Designing a minibinder against a SET domain-containing protein

The target was a SET domain-containing protein, or possibly one domain of it, from the Terrabacteria group.

Target sequence: MWFDHRLVMRPSPIHGVGTFTTQDITAGELLILVTGGLIYTREDRDLGRVRLAGELYNEEELPTGELIVTPKVFHYYINHADEPNIVDLTRHPASTQYVALRDIRAGEELTARYL

Starting minibinder sequence: GSPRYYYISSEVVERVVDIKVKLRKSAERAMKNLLNYAEKVVETGFIEPEGFRTLVRAFRKAAKKLGKEEYVEKFRKAMKKLVEDEELKEALRE

Structure prediction before any mutation:
């Protein structure tokens, strides 16, 4: 997993905690890459096939009934905006690739469109 | 197949390359951004073999389209350093 060193988490005027950039970002830059998400079933968990350190990871249930695990990282603190400045190009909950949609100035909060 | 890890597919690679080229501020920045993406993704190891082949083709195509073919050799060297699989290395030799 990787996130750009310019990103920081701070209190957000939008909601709770947000992710902000400390430096200018150019449109098209990759900002956050989370890959290698683990996908498993409740049966796998019940049979002890999967063991996770809960302090480092979140577990979520998909509409299919499968479970995913993702690291506790910046993407959990990305607030929604109707006119966002980043987009996730993976379009899969087990992975994230946030790319800048436009130039983003130092001090701005990163926002994505929730569906 | 369970448990399993998510791997980045050809479709995702195409989408990322297309948008980075479209959003470019300049040809030079686009190629630097594409090379950085390739290094980050391939280093993780969570890319499908066909996803990697698509990345190779799309990178070369973008370099030619943008008049930045010097980046093809930079890309090849970077990928050769990161990829251990001989079948995938063959895609770099073209």
């Amino acid at each position: 997993m990787w996130f750009d060193h310019r990103l920081v988490m701070r209190p957000s005027p939008i909601h709770g905690v947000g992710t902000f950039t400390t430096q200018d970002i150019t449109a098209g830059e990759l900002l956050i890459l989370v890959t290698g998400g683990l996908i498993y079933t409740r049966e796998d968990r019940d049979l002890g096939r999967v063991r996770l350190a809960g302090e480092l990871y979140n577990e979520e249930e998909l509409p299919t009934g499968e479970l995913i695990v993702t690291p506790k990282v910046f993407h959990y603190y990305i607030n929604h905006a109707d006119e966002p400045n980043i987009v996730d190009l993976t379009r899969h909950p087990a992975s994230t690739q946030y790319v800048a949609l436009r130039d983003i100035r130092a001090g701005e909060e990163l926002t994505a469109r929730y569906l | 197949g369970s448990p399993r890890y998510y791997y980045i597919s050809s479709e995702v690679v195409e989408r990322v390359v297309d948008i980075k080229v479209k959003l470019r501020k300049s040809a030079e920045r686009a190629m630097k951004n594409l090379l950085n993406y390739a290094e980050k993704v391939v280093e993780t190891g969570f890319i499908e073999p066909e996803g990697f082949r698509t990345l190779v083709r799309a990178f070369r195509k973008a370099a030619k389209k943008l008049g930045k073919e010097e980046y093809v050799e930079k890309f090849r060297k970077a990928m050769k350093k990161l990829v251990e699989d001989e079948e995938l290395k063959e895609a770099l030799r073209e």

Every verdict on binding comes from a computed assessment of the interface, and the structures too are predicted, not measured.

Round 1. Arg4Glu/Tyr5Trp was neither favored nor disfavored by the calculation, so the starting design remained the current lead. Both positions lie in the binder's first strand. Glu4 gave up arginine's salt bridge to target Glu66 and its packing against target Ile39, but kept the backbone hydrogen bond to Ile39. Trp5 added target Gly37 to the Gly36 and Leu38 that tyrosine had covered. The wider aromatic contact may have offset the lost charge pair.

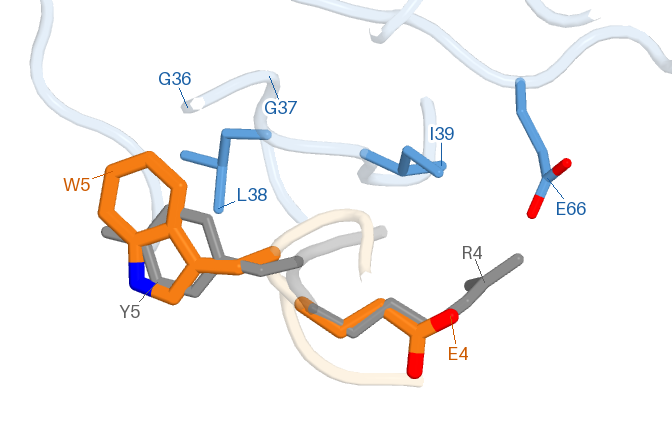
Arg4Glu/Tyr5Trp beside target Gly36, Gly37, Leu38, Ile39 and Glu66, with old side chains gray, new ones orange and target residues blue. The close-ups each come from a single predicted structure, whose polar contacts are dashed; the description keeps to bonds found in a majority of the models.

Round 2. The calculation disfavored Arg15Asn/Phe46Met. In the binder's first helix, Asn15 still hydrogen-bonded to the backbone of target Leu89, but no longer lay against Leu89 and Arg91. Met46, in a loop, kept phenylalanine's contacts with target Thr35 and Gly36. Removing a positive charge near Arg91 might look helpful, but the packing offered by arginine's long chain may have been worth more.

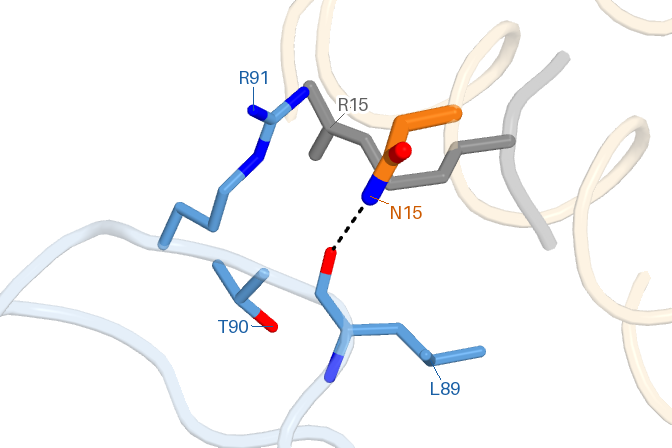
Arg15Asn with target Leu89, Thr90 and Arg91.

Round 3. Arg4His/Thr44Ile was strongly disfavored, and the variant could not be placed reliably on the target. Histidine is shorter than arginine and usually uncharged, a poor replacement in a salt bridge with target Glu66. Isoleucine removed a hydroxyl from the binder's second helix, beside target Thr35. Since losing the salt bridge had been tolerated in round 1, that loss alone was an unconvincing explanation.

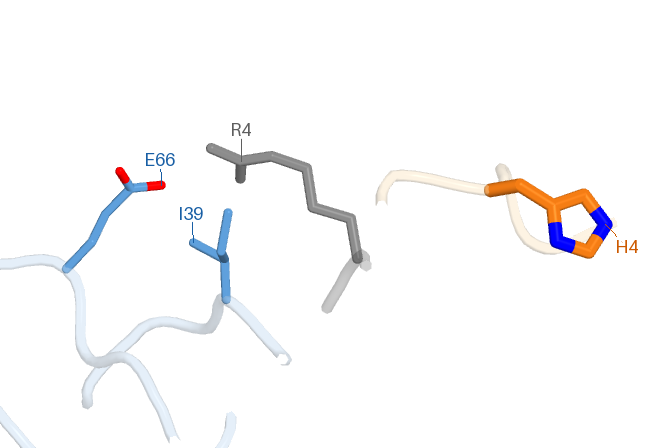
Arg4His near target Ile39 and Glu66, with the variant superimposed on the earlier design's pose.

Round 4. With Ser2Ala/Leu23Met, the calculation went against the variant. Ala2, in the binder's opening loop, lacked the hydroxyl that had bonded to target Asp44. Leu23, in the first helix, had rested against target Ala27, Gly28 and Leu101, whereas Met23 retained only Leu101. A branched leucine may fill this spot better than a flexible methionine, although either substitution could have been responsible.

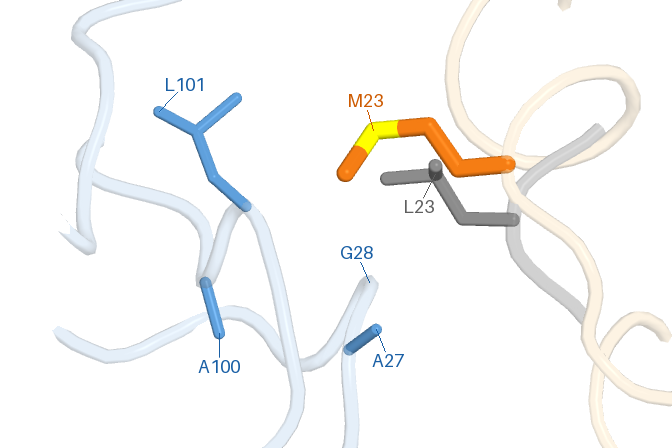
Leu23Met among target Ala27, Gly28, Ala100 and Leu101.

Round 5. Ile8Val/Arg15Gln/Leu23Val was heavily disfavored and gave no dependable model of the complex. All three substitutions shortened side chains. Binder Ile8, in the loop after the first strand, had grazed target Leu33, Thr35 and Gln97, while Arg15 had reached target Leu89 and Arg91, and Leu23 target Leu101. Trimming them together may have removed too much packing.

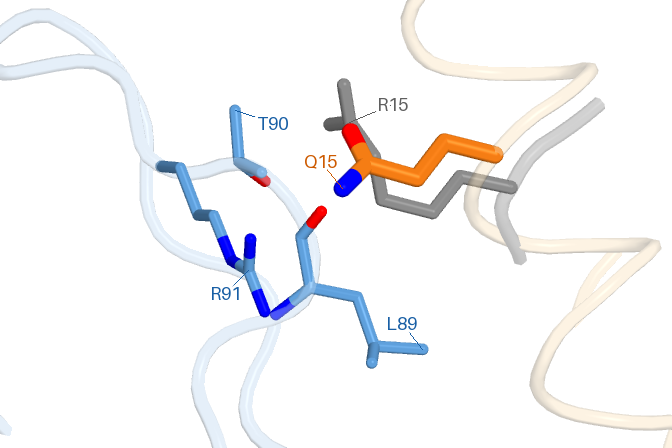
Arg15Gln next to target Leu89, Thr90 and Arg91.

Round 6. The calculation strongly disfavored Arg15Lys/Ile19Trp/Asn33Val. Lys15 preserved the charge but held none of arginine's contacts. Trp19, in the first helix, spread from target Leu89 onto Val87 and Val99, and in the second helix Val33 met target Gly28 instead of Glu29. Meanwhile binder Tyr5 and Tyr6 lost touch with target Gly36 and Thr90, respectively. The bulky indole may have gained local contact at the expense of the overall fit.

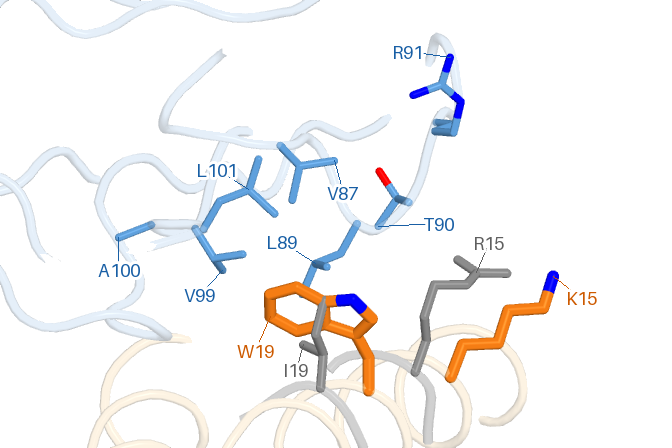
Ile19Trp and Arg15Lys with target residues including Val87, Leu89, Arg91 and Val99.

Round 7. Lys20Asn/Tyr37Thr/Phe46Thr was also disfavored by a wide margin. Asn20, in the first helix, lost lysine's hydrogen bond to the backbone of target Gly28. In the second helix, Tyr37 had covered target Leu30 and Gln97 and hydrogen-bonded to the latter, but threonine scarcely reached either. Thr46 only brushed target Gly36. Replacing two aromatic rings with small polar groups probably left these surfaces poorly covered.

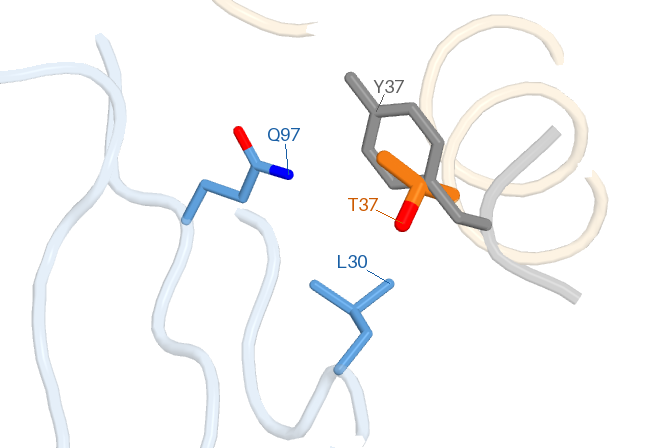
Tyr37Thr facing target Leu30 and Gln97.

Round 8. Arg4Tyr/Tyr6His/Arg29Ala was sharply disfavored, with no trustworthy binding arrangement. In the current lead, Tyr6 paired its backbone with target Gly37 and set its ring against target Thr90, His92, Ala94 and Ser95. A smaller, more polar histidine might not fill that site. The variant also removed the arginines that engaged target Glu66 and, from the second helix, target Thr26, so the cause remained open.

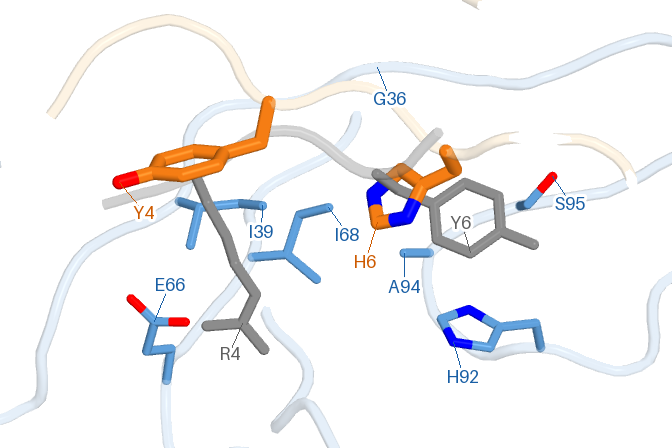
Tyr6His and Arg4Tyr with target residues including Ile39, Glu66, His92, Ala94 and Ser95.

Round 9. The calculation favored Arg4Tyr/Val12Glu/Arg24Ser, which became the current lead. Tyr4 kept the backbone pairing and packing with target Ile39 and replaced the salt bridge to Glu66 with a hydrogen bond. Glu12, in the first helix, stayed against target Thr90 and added a hydrogen bond to Ser95. Ser24, in a loop, lightly touched target Ala27 and Gly28, where arginine had made no lasting contact. Binder Ile8 also settled against target Thr35. The new polar bonds were plausible contributors, though none was tested alone. Tyr4 was evidently acceptable here, which shifted suspicion for round 8 toward Tyr6His or Arg29Ala.

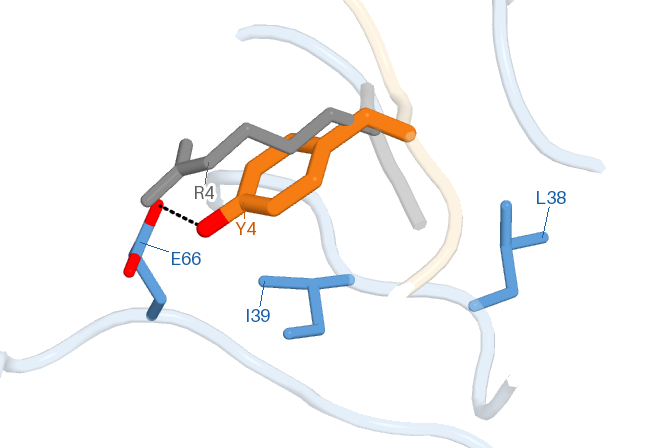
Arg4Tyr alongside target Leu38, Ile39 and Glu66.

Round 10. Pro3Leu/Leu23Phe was strongly disfavored relative to the new lead. Pro3, just before the binder's strand, had nestled against target Leu38, Tyr40, Asp44 and Val50, and leucine kept only the first two. Binder Gly1 also lost its backbone hydrogen bond to target Arg49, suggesting that proline's rigidity had helped position this end of the chain. Phe23 held target Leu101 but let go of Ala27.

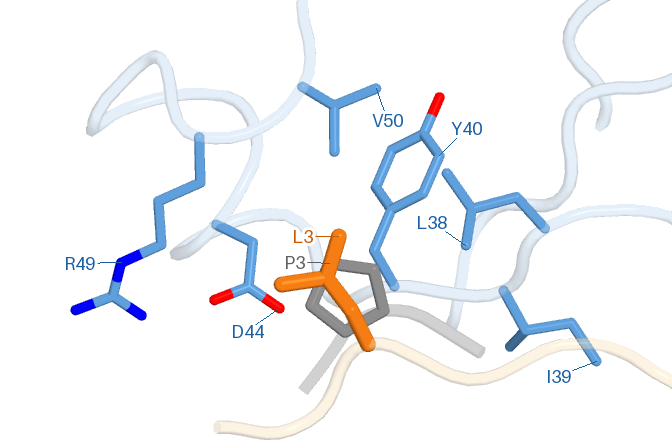
Pro3Leu with target Leu38, Ile39, Tyr40, Asp44, Arg49 and Val50.

Round 11. For Tyr5Leu/Leu23Trp/Lys40Leu the calculation was very unfavorable and found no credible pose. The substitutions took away the ring lying on target Leu38, put a large indole where leucine had met target Ala27 and Leu101, and shortened the second-helix lysine that stretched along target Trp2 and Leu30. All three new side chains were hydrophobic, so shape may have mattered more than added hydrophobicity.

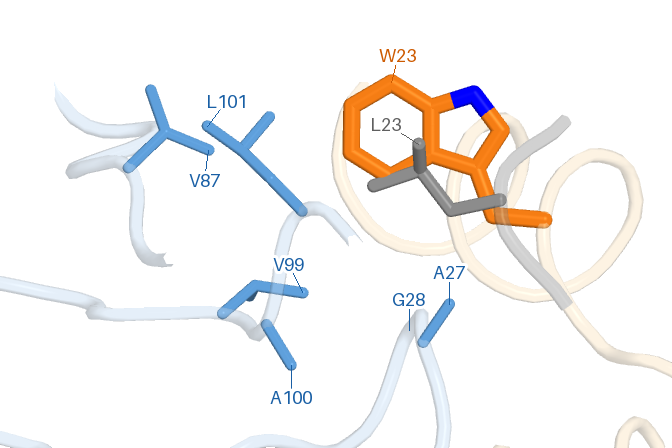
Leu23Trp near target Ala27, Gly28, Val87, Val99, Ala100 and Leu101.

Round 12. Ser2Glu/Glu12Arg/Leu23Phe was heavily disfavored, and its placement on the target was again uncertain. Glu2 introduced a negative charge near target Asp44. Arg12 reversed the charge of the residue bonded to target Ser95, and Phe23 enlarged the one beside target Leu101. Both repulsion and crowding were possible, but there were no reliable contacts to tell them apart.

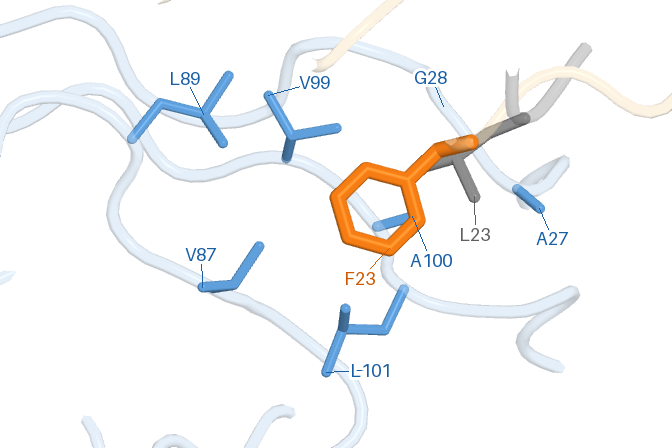
Leu23Phe with target residues including Ala27, Gly28, Val99 and Leu101.

Round 13. The calculation strongly disfavored Tyr4Glu/Tyr7Ala/Phe46Lys, and the binder shifted on the target. Glu4 lost tyrosine's links to target Ile39 and Glu66, including the backbone pairing. Ala7 gave up a slight loop contact with target Thr35, and Lys46 left target Gly36 and only skimmed Thr35. Glu4 had been tolerated in round 1, so repulsion from Glu66 was unlikely to be the whole story. Removing three aromatic rings together may have loosened the strand and its surroundings.

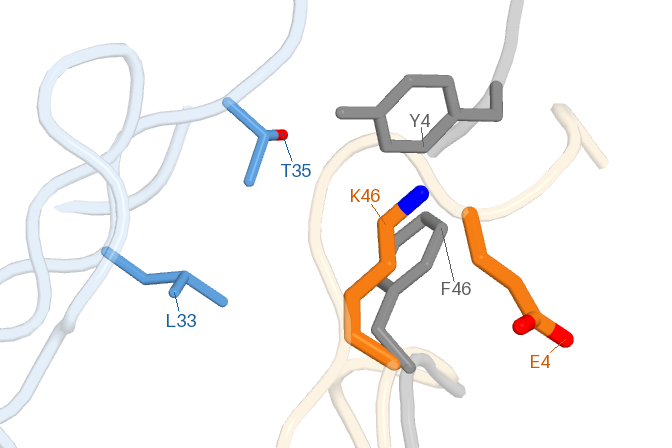
Tyr4Glu and Phe46Lys with target Leu33 and Thr35, the old binder overlaid on the new pose.

Round 14. Ile8Met/Glu12His was disfavored by a large margin. Met8 made only glancing contact with target Thr35, where isoleucine had sat firmly. His12 lost both the packing against target Thr90 and the hydrogen bond to Ser95. The backbone bond between binder Tyr6 and target Gly36 disappeared too, suggesting that one or both positions helped hold the neighboring strand in place.

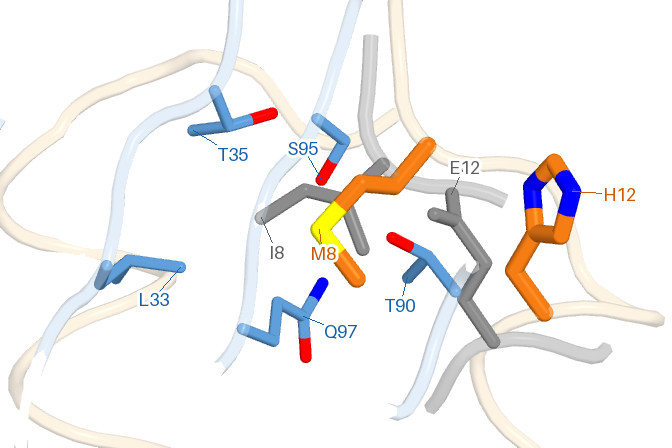
Ile8Met/Glu12His with target Leu33, Thr35, Thr90, Ser95 and Gln97.

Round 15. Tyr4Leu/Leu23Phe was strongly disfavored by the calculation, which yielded no reliable complex. Leucine at binder position 4 had no side-chain group able to bond to target Glu66. Phe23 had now appeared in three heavily disfavored variants with different partners. That pattern suggested limited room beside target Ala27 and Leu101, though the substitution was never tried alone.

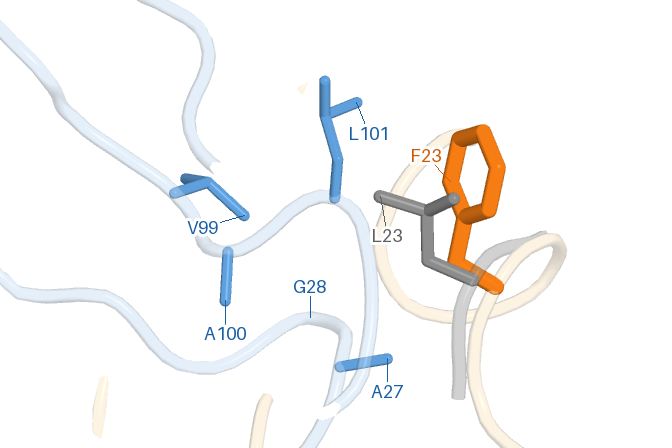
Leu23Phe beside target Ala27, Gly28, Val99, Ala100 and Leu101.

Round 16. The calculation came down heavily against Gly1Asp/Asn33Ser/Val41Lys and could not settle on a pose. Binder Gly1 had bonded through its backbone to target Arg49, and Asn33 had lain against target Gly28 and Glu29. Val41, in the second helix, had sat at the edge of target Leu33. A charged lysine may suit that nonpolar neighbor poorly, but the individual effects were unresolved.

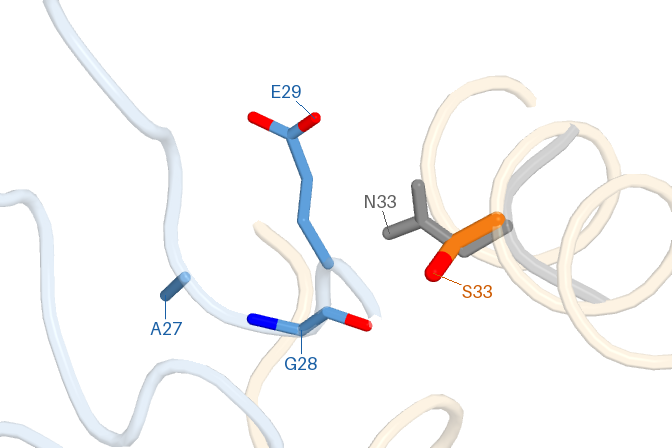
Asn33Ser near target Ala27, Gly28 and Glu29, with the variant superimposed on the earlier design's pose.

Round 17. Ser2Tyr/Ile19Ala was favored by the calculation and took over as the current lead. Tyr2, like serine, only grazed target Ile39 and Asp44. Ala19 kept contact with target Leu89 but withdrew from Val99. Elsewhere, binder Val41 closed onto target Leu33 and the backbone of Phe46 bonded to target Thr35, while binder Arg29 lost its bond to target Thr26. The local contacts did not explain the gain. A smaller residue at 19 may have let the binder seat better, consistent with the poor showing of the Trp19 variant.

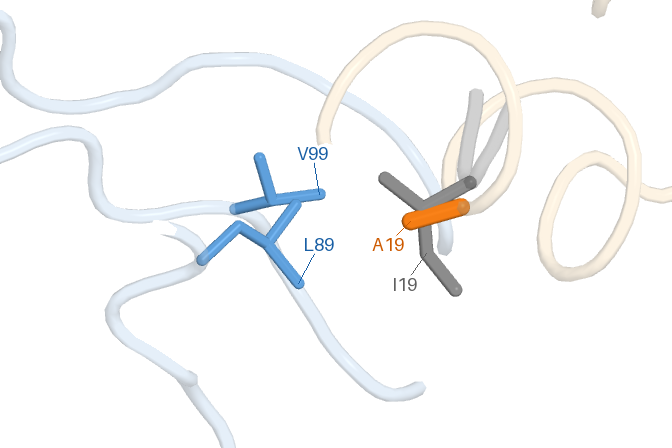
Ile19Ala opposite target Leu89 and Val99.

Round 18. Ile8Leu/Val16Ile, though chemically conservative, was strongly disfavored. Leu8 loosened the contact with target Thr35, while Ile16, in the first helix, touched target Leu89 and Gln97 just as valine had. Binder Tyr6 lost its backbone bond to Thr35, and Glu12 lost its hold on target Thr90 and Ser95. Altered branching at 8 or extra bulk at 16 may have nudged these neighbors out of position.

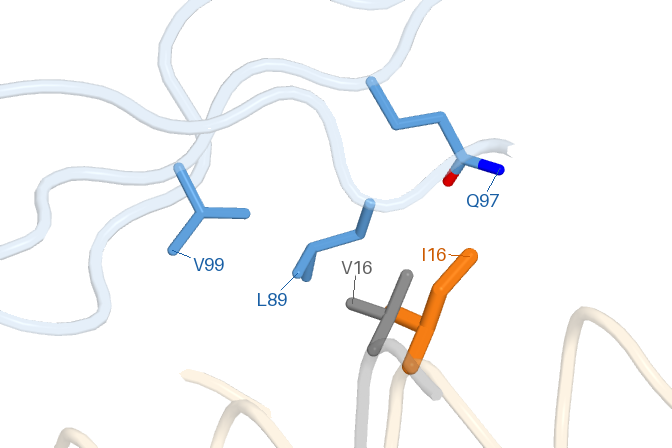
Val16Ile with target Leu89, Gln97 and Val99.

Round 19. The calculation was essentially indifferent to Tyr2Ser/Lys20Ile, and the current lead was retained. Ser2 regained its hydrogen bond to target Asp44. Ile20 traded lysine's bond to the backbone of target Gly28 for nonpolar contact with Val99, while binder Asn33 picked up a bond to that backbone. Tyr2 thus seemed dispensable, hinting that Ala19 had mattered more in round 17, although Ile20 could have masked a loss.

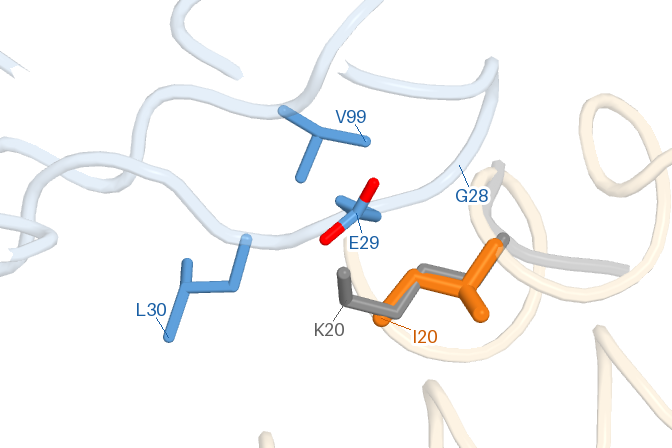
Lys20Ile with target Gly28, Glu29, Leu30 and Val99.

The best design overall came from round 17 and carried Ser2Tyr/Arg4Tyr/Val12Glu/Ile19Ala/Arg24Ser. The calculation favored it greatly over the starting design, and its interface was predicted with confidence.

Final sequence: GYPYYYYISSEEVERVVDAKVKLSKSAERAMKNLLNYAEKVVETGFIEPEGFRTLVRAFRKAAKKLGKEEYVEKFRKAMKKLVEDEELKEALRE

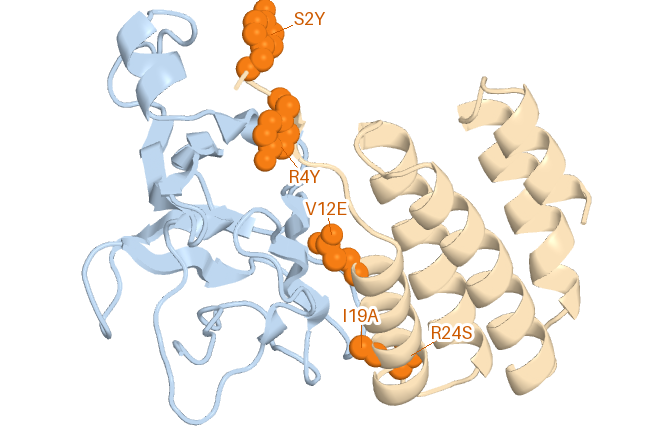
The whole final complex, with the target pale blue, the binder pale orange and side chains that differ from the start as orange spheres.

Because substitutions always came in groups, the preferences at single positions remain inferences. The predictions favor a binder strand whose backbone pairs with target Gly36, Gly37 and Ile39. Along it, they favor Tyr4 bonding to target Glu66, an aromatic residue at 5 over target Leu38, and Tyr6 against target His92, Ala94 and Ser95. Rigid Pro3 and beta-branched Ile8 flank the strand, meeting target Tyr40 and Thr35, respectively.

In the binder's first helix, the favored set was Glu12 bonding to target Ser95, a long Arg15 against target Arg91, compact Val16 and Ala19 on target Leu89, and Leu23 on target Leu101. In the second helix and following loop, it was Tyr37 on target Leu30 and Gln97, the long chain of Lys40 along target Trp2, nonpolar Val41 on target Leu33, and aromatic Phe46 over target Thr35 and Gly36. Binder positions 2 and 20 appeared more forgiving.

The predictions argue against bulky rings at binder positions 19 and 23, histidine or arginine at 12, and stripping the aromatics from 6, 37 or 46. Even similar side chains deserve caution at 8, 15 and 23, where every variant carrying a replacement was disfavored.